Client: The target is a CRS1/YhbY domain protein from Candidatus Kinetoplastibacterium, with this sequence: MYNTKNTETKNQKHNKLKITSHKLKPIVTISYKGFTLPVHKEIDVALKAHELIKIKINKKEKIEREEIINKICNDLNCTLIKSIGRIIVIYRENIE

The starting design is an 86-residue minibinder: SNLDFRPSLADVAKLREFADAVNNFDTDRQDEISDLPRISRAFKKIGEEYGREYGLEDQDPEDVGQEAVVYHFGEVMARLEKEAQQ

Folding the sequences together gives this model.
């Protein structure tokens, strides 16, 4: 029997994550120093603790922000939920 | 204070375009709109108002305002439209 306890589609879950993210405060800020190894570890710890987190990327140029976002999502196997200006919301489900 | 700023109906139309650009993942269009000085000021005004309501006073009001336009779109637009008509 397939898992019926969680009947949400992928799109429905993604939309719920978008709705719930607006009240989060940024818990990681990426400074002018960029996506350093300490920042990488900080985000990984935050995703393990909270699954859904908000990050502020203090880069004015869109290209720089996109490069950082792509690297975060690839390196940490997380999903970009929302991008509003310098703020992003990312998600990684913890499989328990 | 940014709270004294009164966006015009044209500014409100731009804020609607910003919300649409966010929903379409059009980051070029987002930046184009948010770089307009009047629109940046509108975001700060909105952010100061909504930062107090959600306990986000320690955050950059422009960031809070951009999020409010996206997440509280109907309420924000209605409030601004009333102010623009006064």
């Amino acid at each position: 029997m397939y898992n019926t306890k969680n009947t949400e589609t992928k799109n429905q879950k993604h939309n719920k994550l978008k709705i719930t993210s607006h009240k989060l405060k940024p818990i990681v800020t990426i400074s002018y120093k960029g996506f350093t190894l300490p920042v990488h570890k900080e985000i990984d710890v935050a995703l393990k603790a909270h699954e859904l987190i908000k990050i502020k990327i203090n880069k004015k140029e869109k290209i720089e922000r996109e490069e950082i976002i792509n690297k975060i999502c690839n390196d940490l196997n997380c999903t970009l939920i929302k991008s509003i200006g310098r703020i992003i919301v990312i998600y990684r489900e913890n499989i328990e | 204070s940014n709270l004294d700023f009164r966006p015009s109906l044209a500014d409100v139309a731009k804020l609607r375009e910003f919300a649409d650009a966010v929903n379409n993942f059009d980051t070029d269009r987002q930046d184009e709109i948010s770089d307009l000085p009047r629109i940046s000021r509108a975001f700060k005004k909105i952010g100061e108002e909504y930062g107090r309501e959600y306990g986000l006073e320690d955050q950059d009001p422009e960031d809070v305002g951009q999020e409010a336009v996206v997440y509280h779109f109907g309420e924000v637009m209605a409030r601004l439209e009333k102010e623009a008509q006064q």

How does it sit?

Consultant: All structures and binding outcomes here are computed predictions, not laboratory measurements. The binder's Phe18, Val22, Val70 and Tyr71 gather around Ile84, on a target strand. Its acidic Asp28, Asp31, Asp60, Asp63 and Glu67 pair with the target's lysines and arginines, while its Tyr54 rests against a target helix.

Client: Taking that as the template, what does V22L in helix 1 do?

Consultant: Computed binding goes down sharply. Val22 packs against the target's Ile84, but with leucine the model cannot place the binder reliably. The longer side chain may not fit.

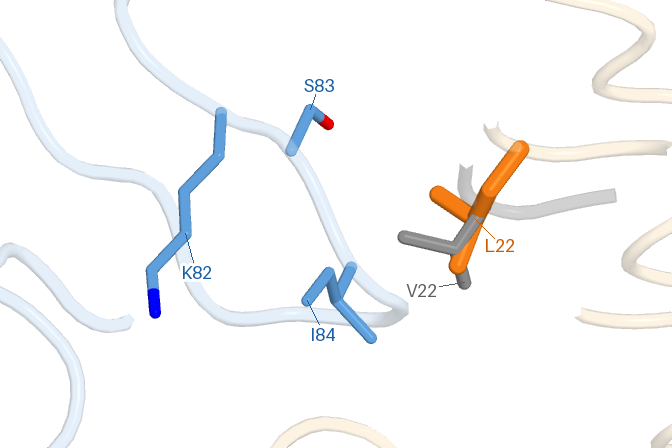
V22L beside the target's Lys82, Ser83 and Ile84, with the old side chain gray, the new one orange and target residues blue. Each close-up shows one of several predicted models, with close polar atoms joined by dashes; the discussion ignores those that don't recur across predictions.

Client: And Q30N, in helix 2?

Consultant: It is a large predicted loss. Gln30 hydrogen-bonds to the target backbone at Ser83 and Gly85, whereas the variant has no dependable pose. Asparagine keeps the amide but is one carbon shorter, probably too short to reach.

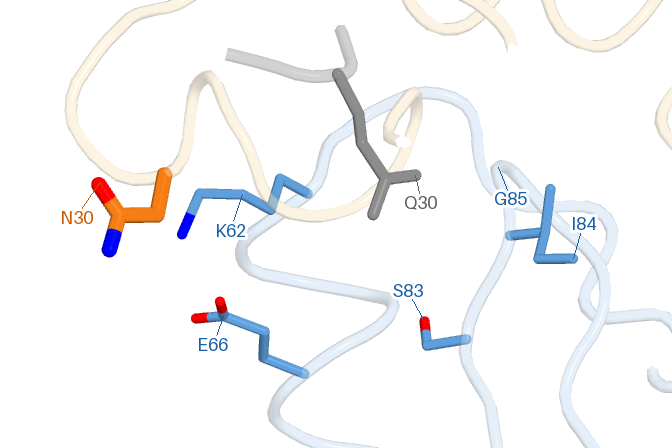
Q30N laid onto the template's pose, near the target's Lys62, Ser83 and Gly85.

Client: What about E67M, in helix 4?

Consultant: Computed binding goes up, and this becomes the template. Glu67 forms a salt bridge with the target's Lys54; methionine packs against that lysine plus Leu24, Ile84 and Ile87. A flexible nonpolar chain seems to suit this largely hydrophobic patch better than a charge. The binder's Tyr54 and Leu56 also gain packing on the target helix.

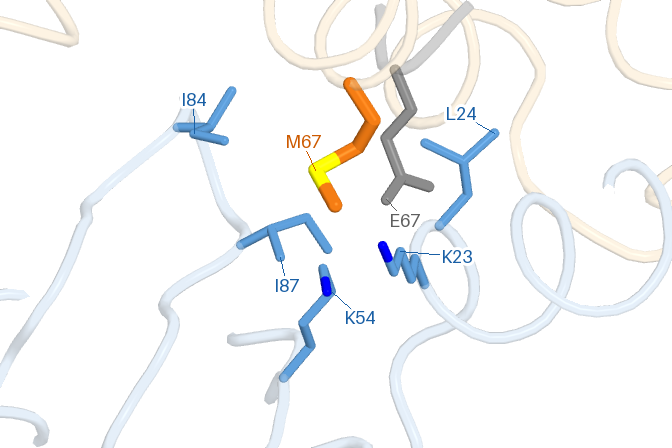
E67M among the target's Leu24, Lys54, Ile84 and Ile87.

Client: How does V22A fare?

Consultant: It is inferior by the score. In this template Val22 lies against the target's Lys82 and Ile84, which alanine only grazes. A new hydrogen bond from the binder's Asn23 to Lys82 apparently cannot replace that packing.

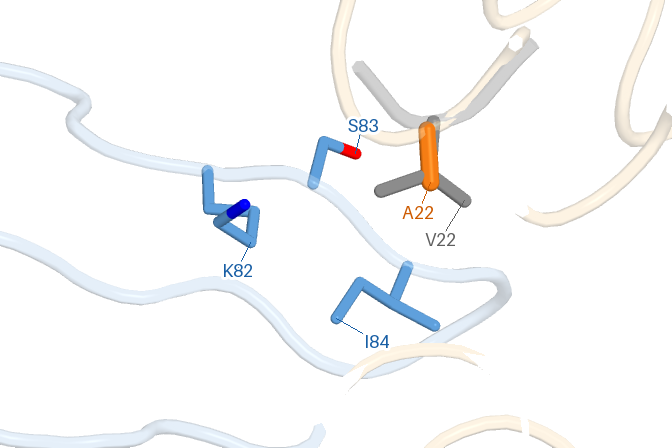
V22A next to the target's Lys82, Ser83 and Ile84.

Client: And V22S?

Consultant: That is a predicted loss too. Serine, small and polar, likewise hardly reaches the target's Lys82 and Ile84. Taken with leucine and alanine, it suggests that valine is about the size this spot accommodates.

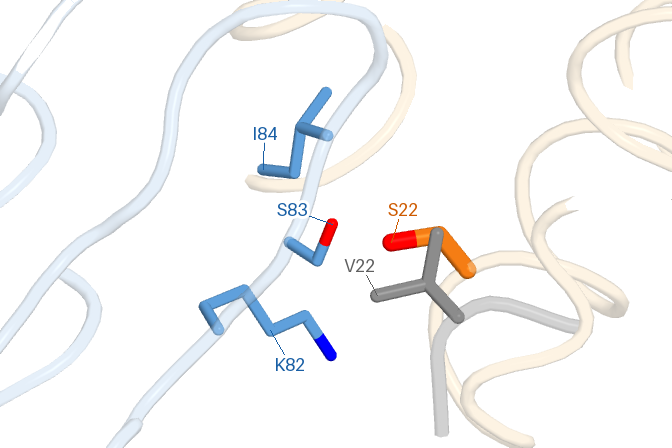
V22S alongside the target's Lys82, Ser83 and Ile84.

Client: What happens with F25G, in a loop?

Consultant: Computed binding is essentially unchanged, so the template stays. Phe25 covers the target's Leu80, Ile81 and Lys82, while glycine makes no lasting contact. The contacts don't explain why removing the ring costs so little.

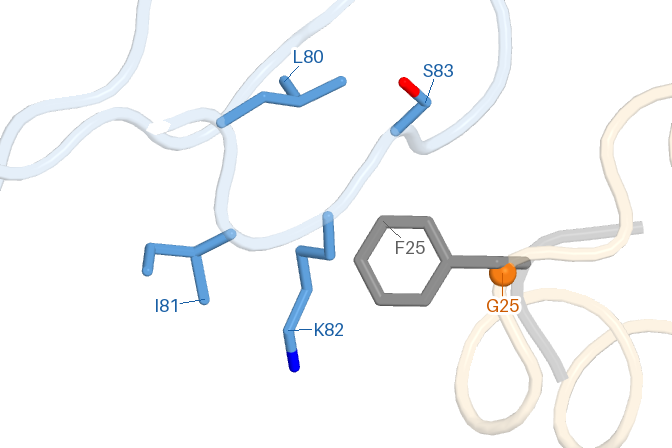
F25G by the target's Leu80, Ile81 and Lys82.

Client: What about T27V, in helix 2?

Consultant: Computed binding goes down. Thr27 now hydrogen-bonds to the target's Lys62, and valine merely rests against it. The two side chains have similar shapes, so the hydroxyl is probably what matters.

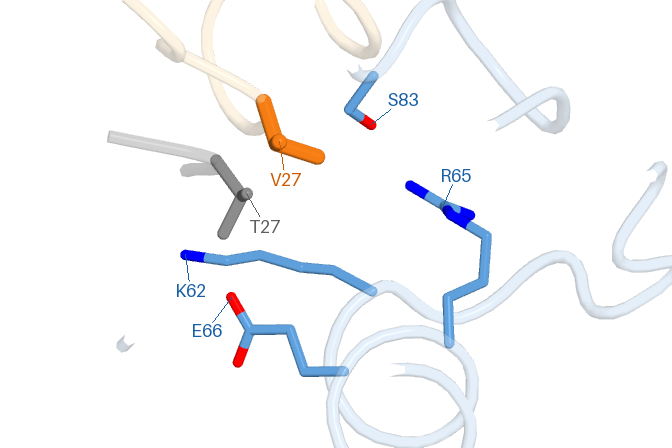
T27V near the target's Lys62, Arg65 and Glu66.

Client: And D31Y, along the same helix?

Consultant: The predicted loss is large. Asp31 makes a salt bridge with the target's Arg65, and with tyrosine no convincing complex emerges. Either the missing charge or the added bulk could be responsible.

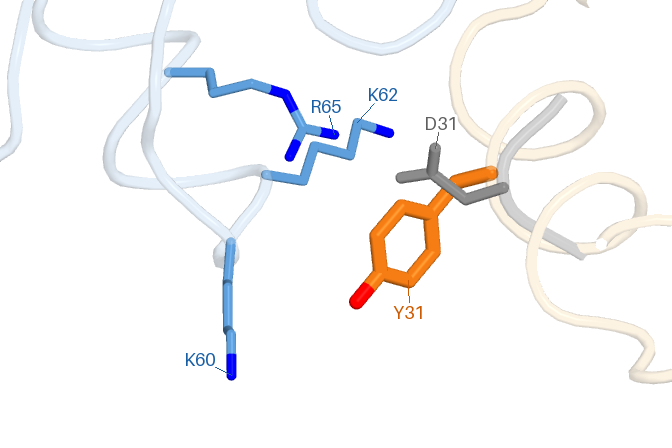
D31Y laid onto the template's pose, beside the target's Lys62 and Arg65.

Client: What does F18W do in helix 1?

Consultant: It is superior by the score and joins E67M in the template. Both rings pack on the target's Ile84, and the broader tryptophan may cover it more fully. Meanwhile the binder's Val22 loses its contact with Ile84, and Asp63 gains one with the target's Ile87.

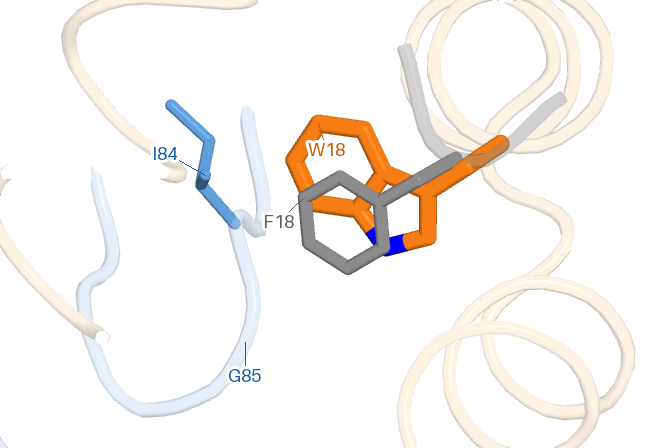
F18W with the target's Ile84 and Gly85.

Client: And H72M, just past helix 4?

Consultant: It brings a predicted gain and is carried forward. His72 touches the target's Leu24; methionine reaches Thr20 as well, plausibly fitting this helix face better than a polar ring. The binder's Asp31 also switches its salt bridge from Arg65 to Lys62.

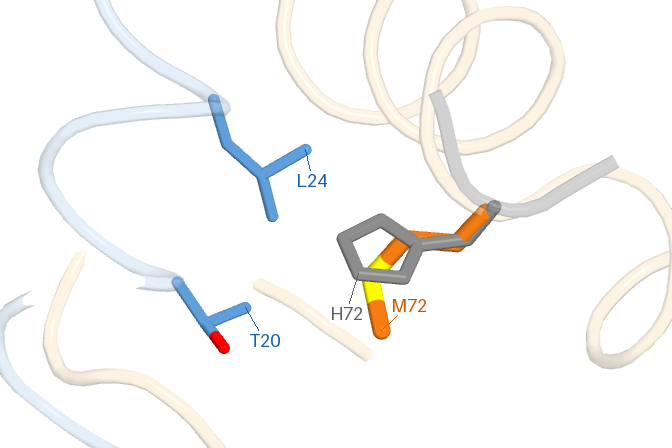
H72M against the target's Thr20 and Leu24.

Client: How does the loop mutation L56Y do?

Consultant: It is far inferior by the score. Leu56 nestles against the target's Ser21, Leu24 and Lys25, and tyrosine loses Ser21. The binder's Tyr54 also parts from Thr20, and Met72 from Leu24, suggesting that the ring disturbs neighboring packing.

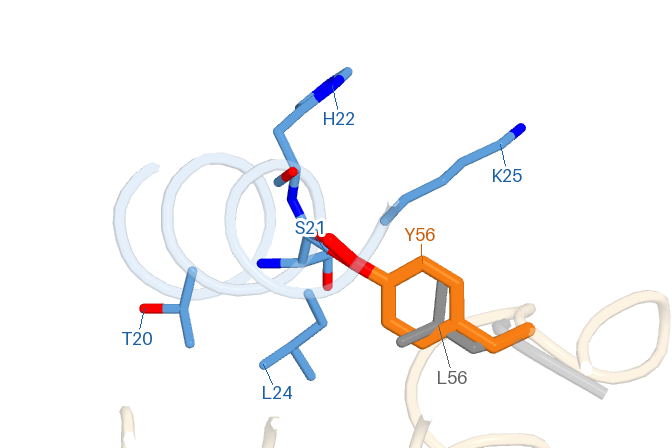
L56Y near the target's Ser21, Leu24 and Lys25.

Client: What about A68N, in helix 4?

Consultant: Computed binding goes down steeply. Ala68 just brushes the target's Leu24. Asparagine presses against it, while the binder's Met72 loses its own contact there. A polar amide is probably a poor substitute beside this leucine.

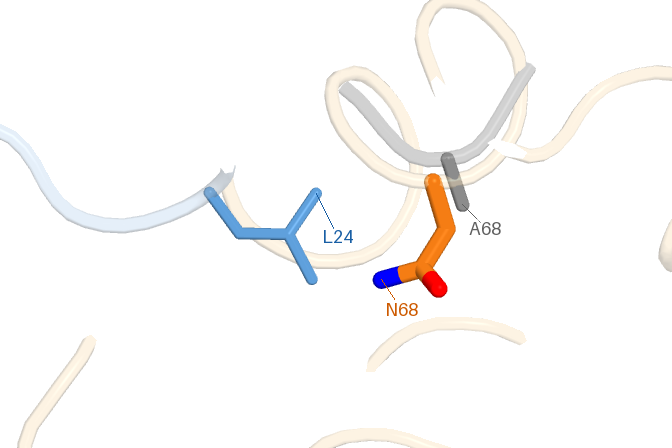
A68N facing the target's Leu24.

Client: And D60I, in the loop before that helix?

Consultant: That gives a large predicted loss. Asp60 pairs with the target's Arg86, which uncharged isoleucine cannot do, and the binder's placement becomes uncertain. The salt bridge may be an anchor, though the loop's shape could suffer too.

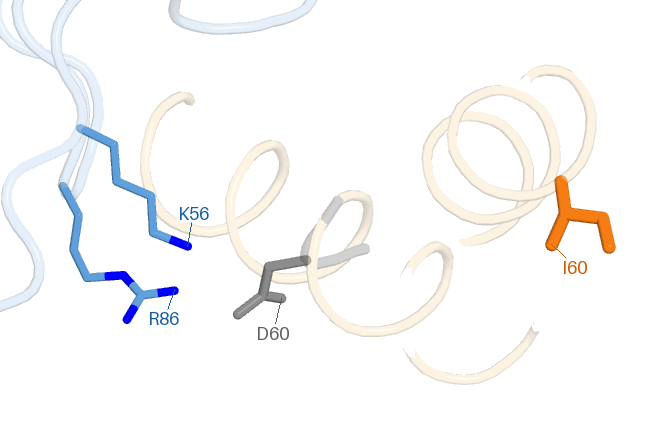
D60I laid onto the template's pose, near the target's Lys56 and Arg86.

Client: What comes of D28R, in helix 2?

Consultant: Computed binding goes down a long way. Asp28 forms a salt bridge with the target's Lys62, and the arginine variant finds no reliable pose. Repulsion between the two positive charges is a likely cause.

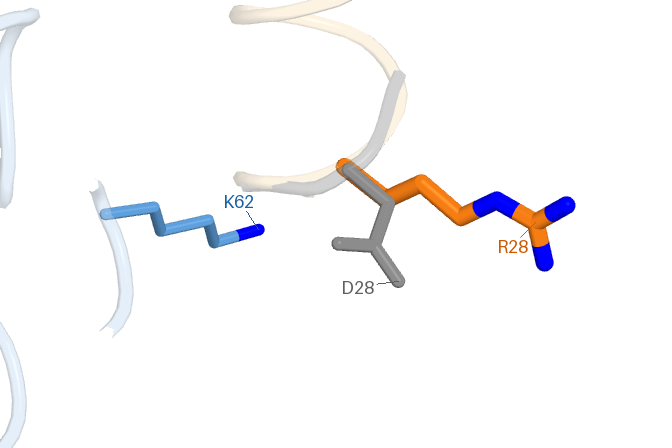
D28R laid onto the template's pose, beside the target's Lys62.

Client: And Y50K, in helix 3?

Consultant: The two designs are about level by the score, and the template keeps tyrosine. Tyr50 only skims the target's Leu24, and lysine has no consistent contact, so there is presumably little to lose.

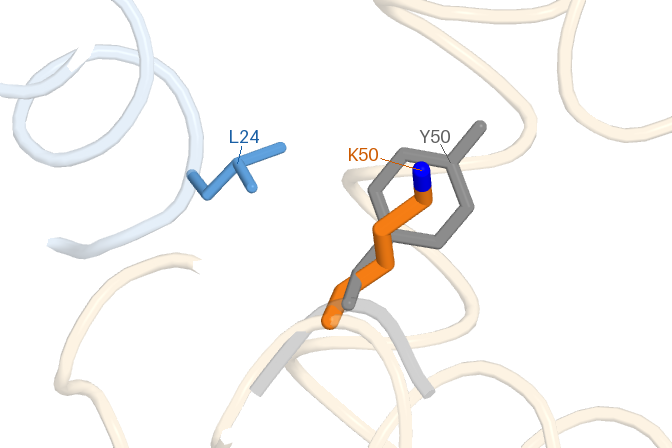
Y50K with the target's Leu24.

Client: What about the loop mutation Q59F?

Consultant: It produces a heavy predicted loss. Gln59 lightly touches the target's Lys25 and Pro26. Phenylalanine packs on Lys25, but the binder shifts, its Leu56 leaving that lysine and its Tyr54 leaving Thr20. The new contact seems to come at the expense of existing ones.

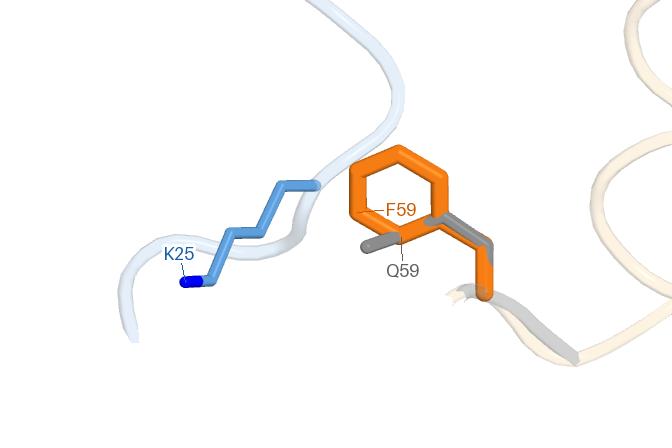
Q59F near the target's Lys25, with the old binder laid onto the new pose.

Client: And Y54R, in helix 3?

Consultant: By the score it is much inferior. Tyr54 lies against the target's Leu17 and Thr20, and with arginine the model settles on no trustworthy arrangement. A positive chain probably replaces the ring poorly on this lysine-rich helix.

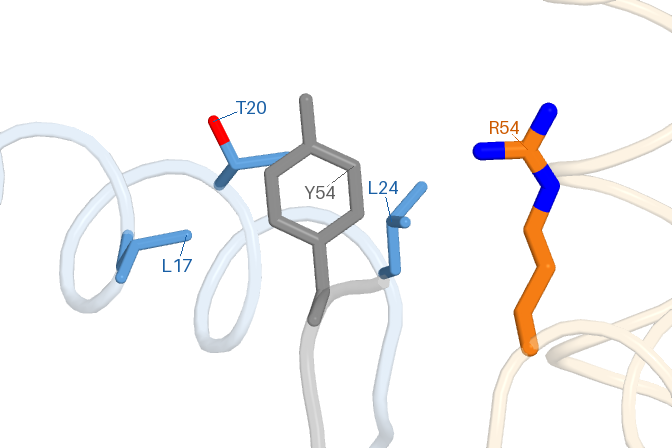
Y54R laid onto the template's pose, near the target's Leu17, Thr20 and Leu24.

Client: Which design is best overall?

Consultant: The one carrying F18W/E67M/H72M. Its computed binding is far above the starting design's, and its interface is confidently modelled. Its sequence is: SNLDFRPSLADVAKLREWADAVNNFDTDRQDEISDLPRISRAFKKIGEEYGREYGLEDQDPEDVGQMAVVYMFGEVMARLEKEAQQ

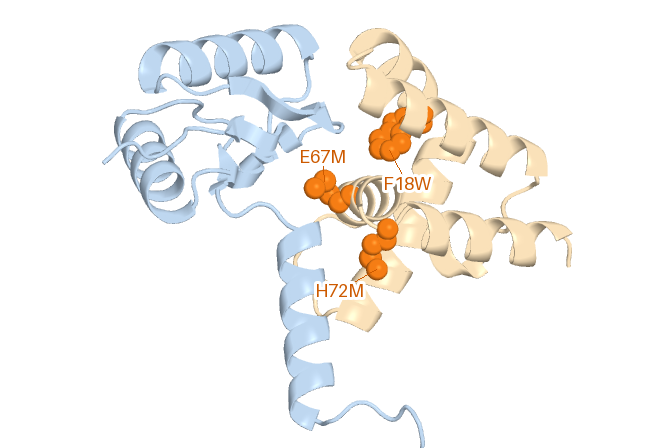
The whole final complex, with the target pale blue, the binder pale orange and the side chains from F18W/E67M/H72M as orange spheres.

Client: So what does this target want from a binder?

Consultant: The predictions favor nonpolar packing bordered by acidic and hydrogen-bonding groups. Around the target's Ile84, they favor the binder's broad Trp18, flexible Met67 and mid-sized Val22; Val70 and Tyr71 pack there too but are untested. Along the target helix from Leu17 to Leu24, they favor Tyr54, Leu56 and Met72, with a small Ala68 nearby.

At the border, they favor Asp28, Asp31 and the Thr27 hydroxyl near the target's Lys62 and Arg65, Asp60 opposite Arg86, and Gln30 long enough to reach the target backbone. The untested Asp63 pairs with Lys56 and Arg86. Binder positions 25 and 50 each tolerate the one substitution tried.

The predictions argue against removing or reversing the border's negative charges, placing arginine at binder position 54, shrinking Val22, or enlarging positions 22, 56, 59 and 68, where a bigger side chain can cost more than it adds.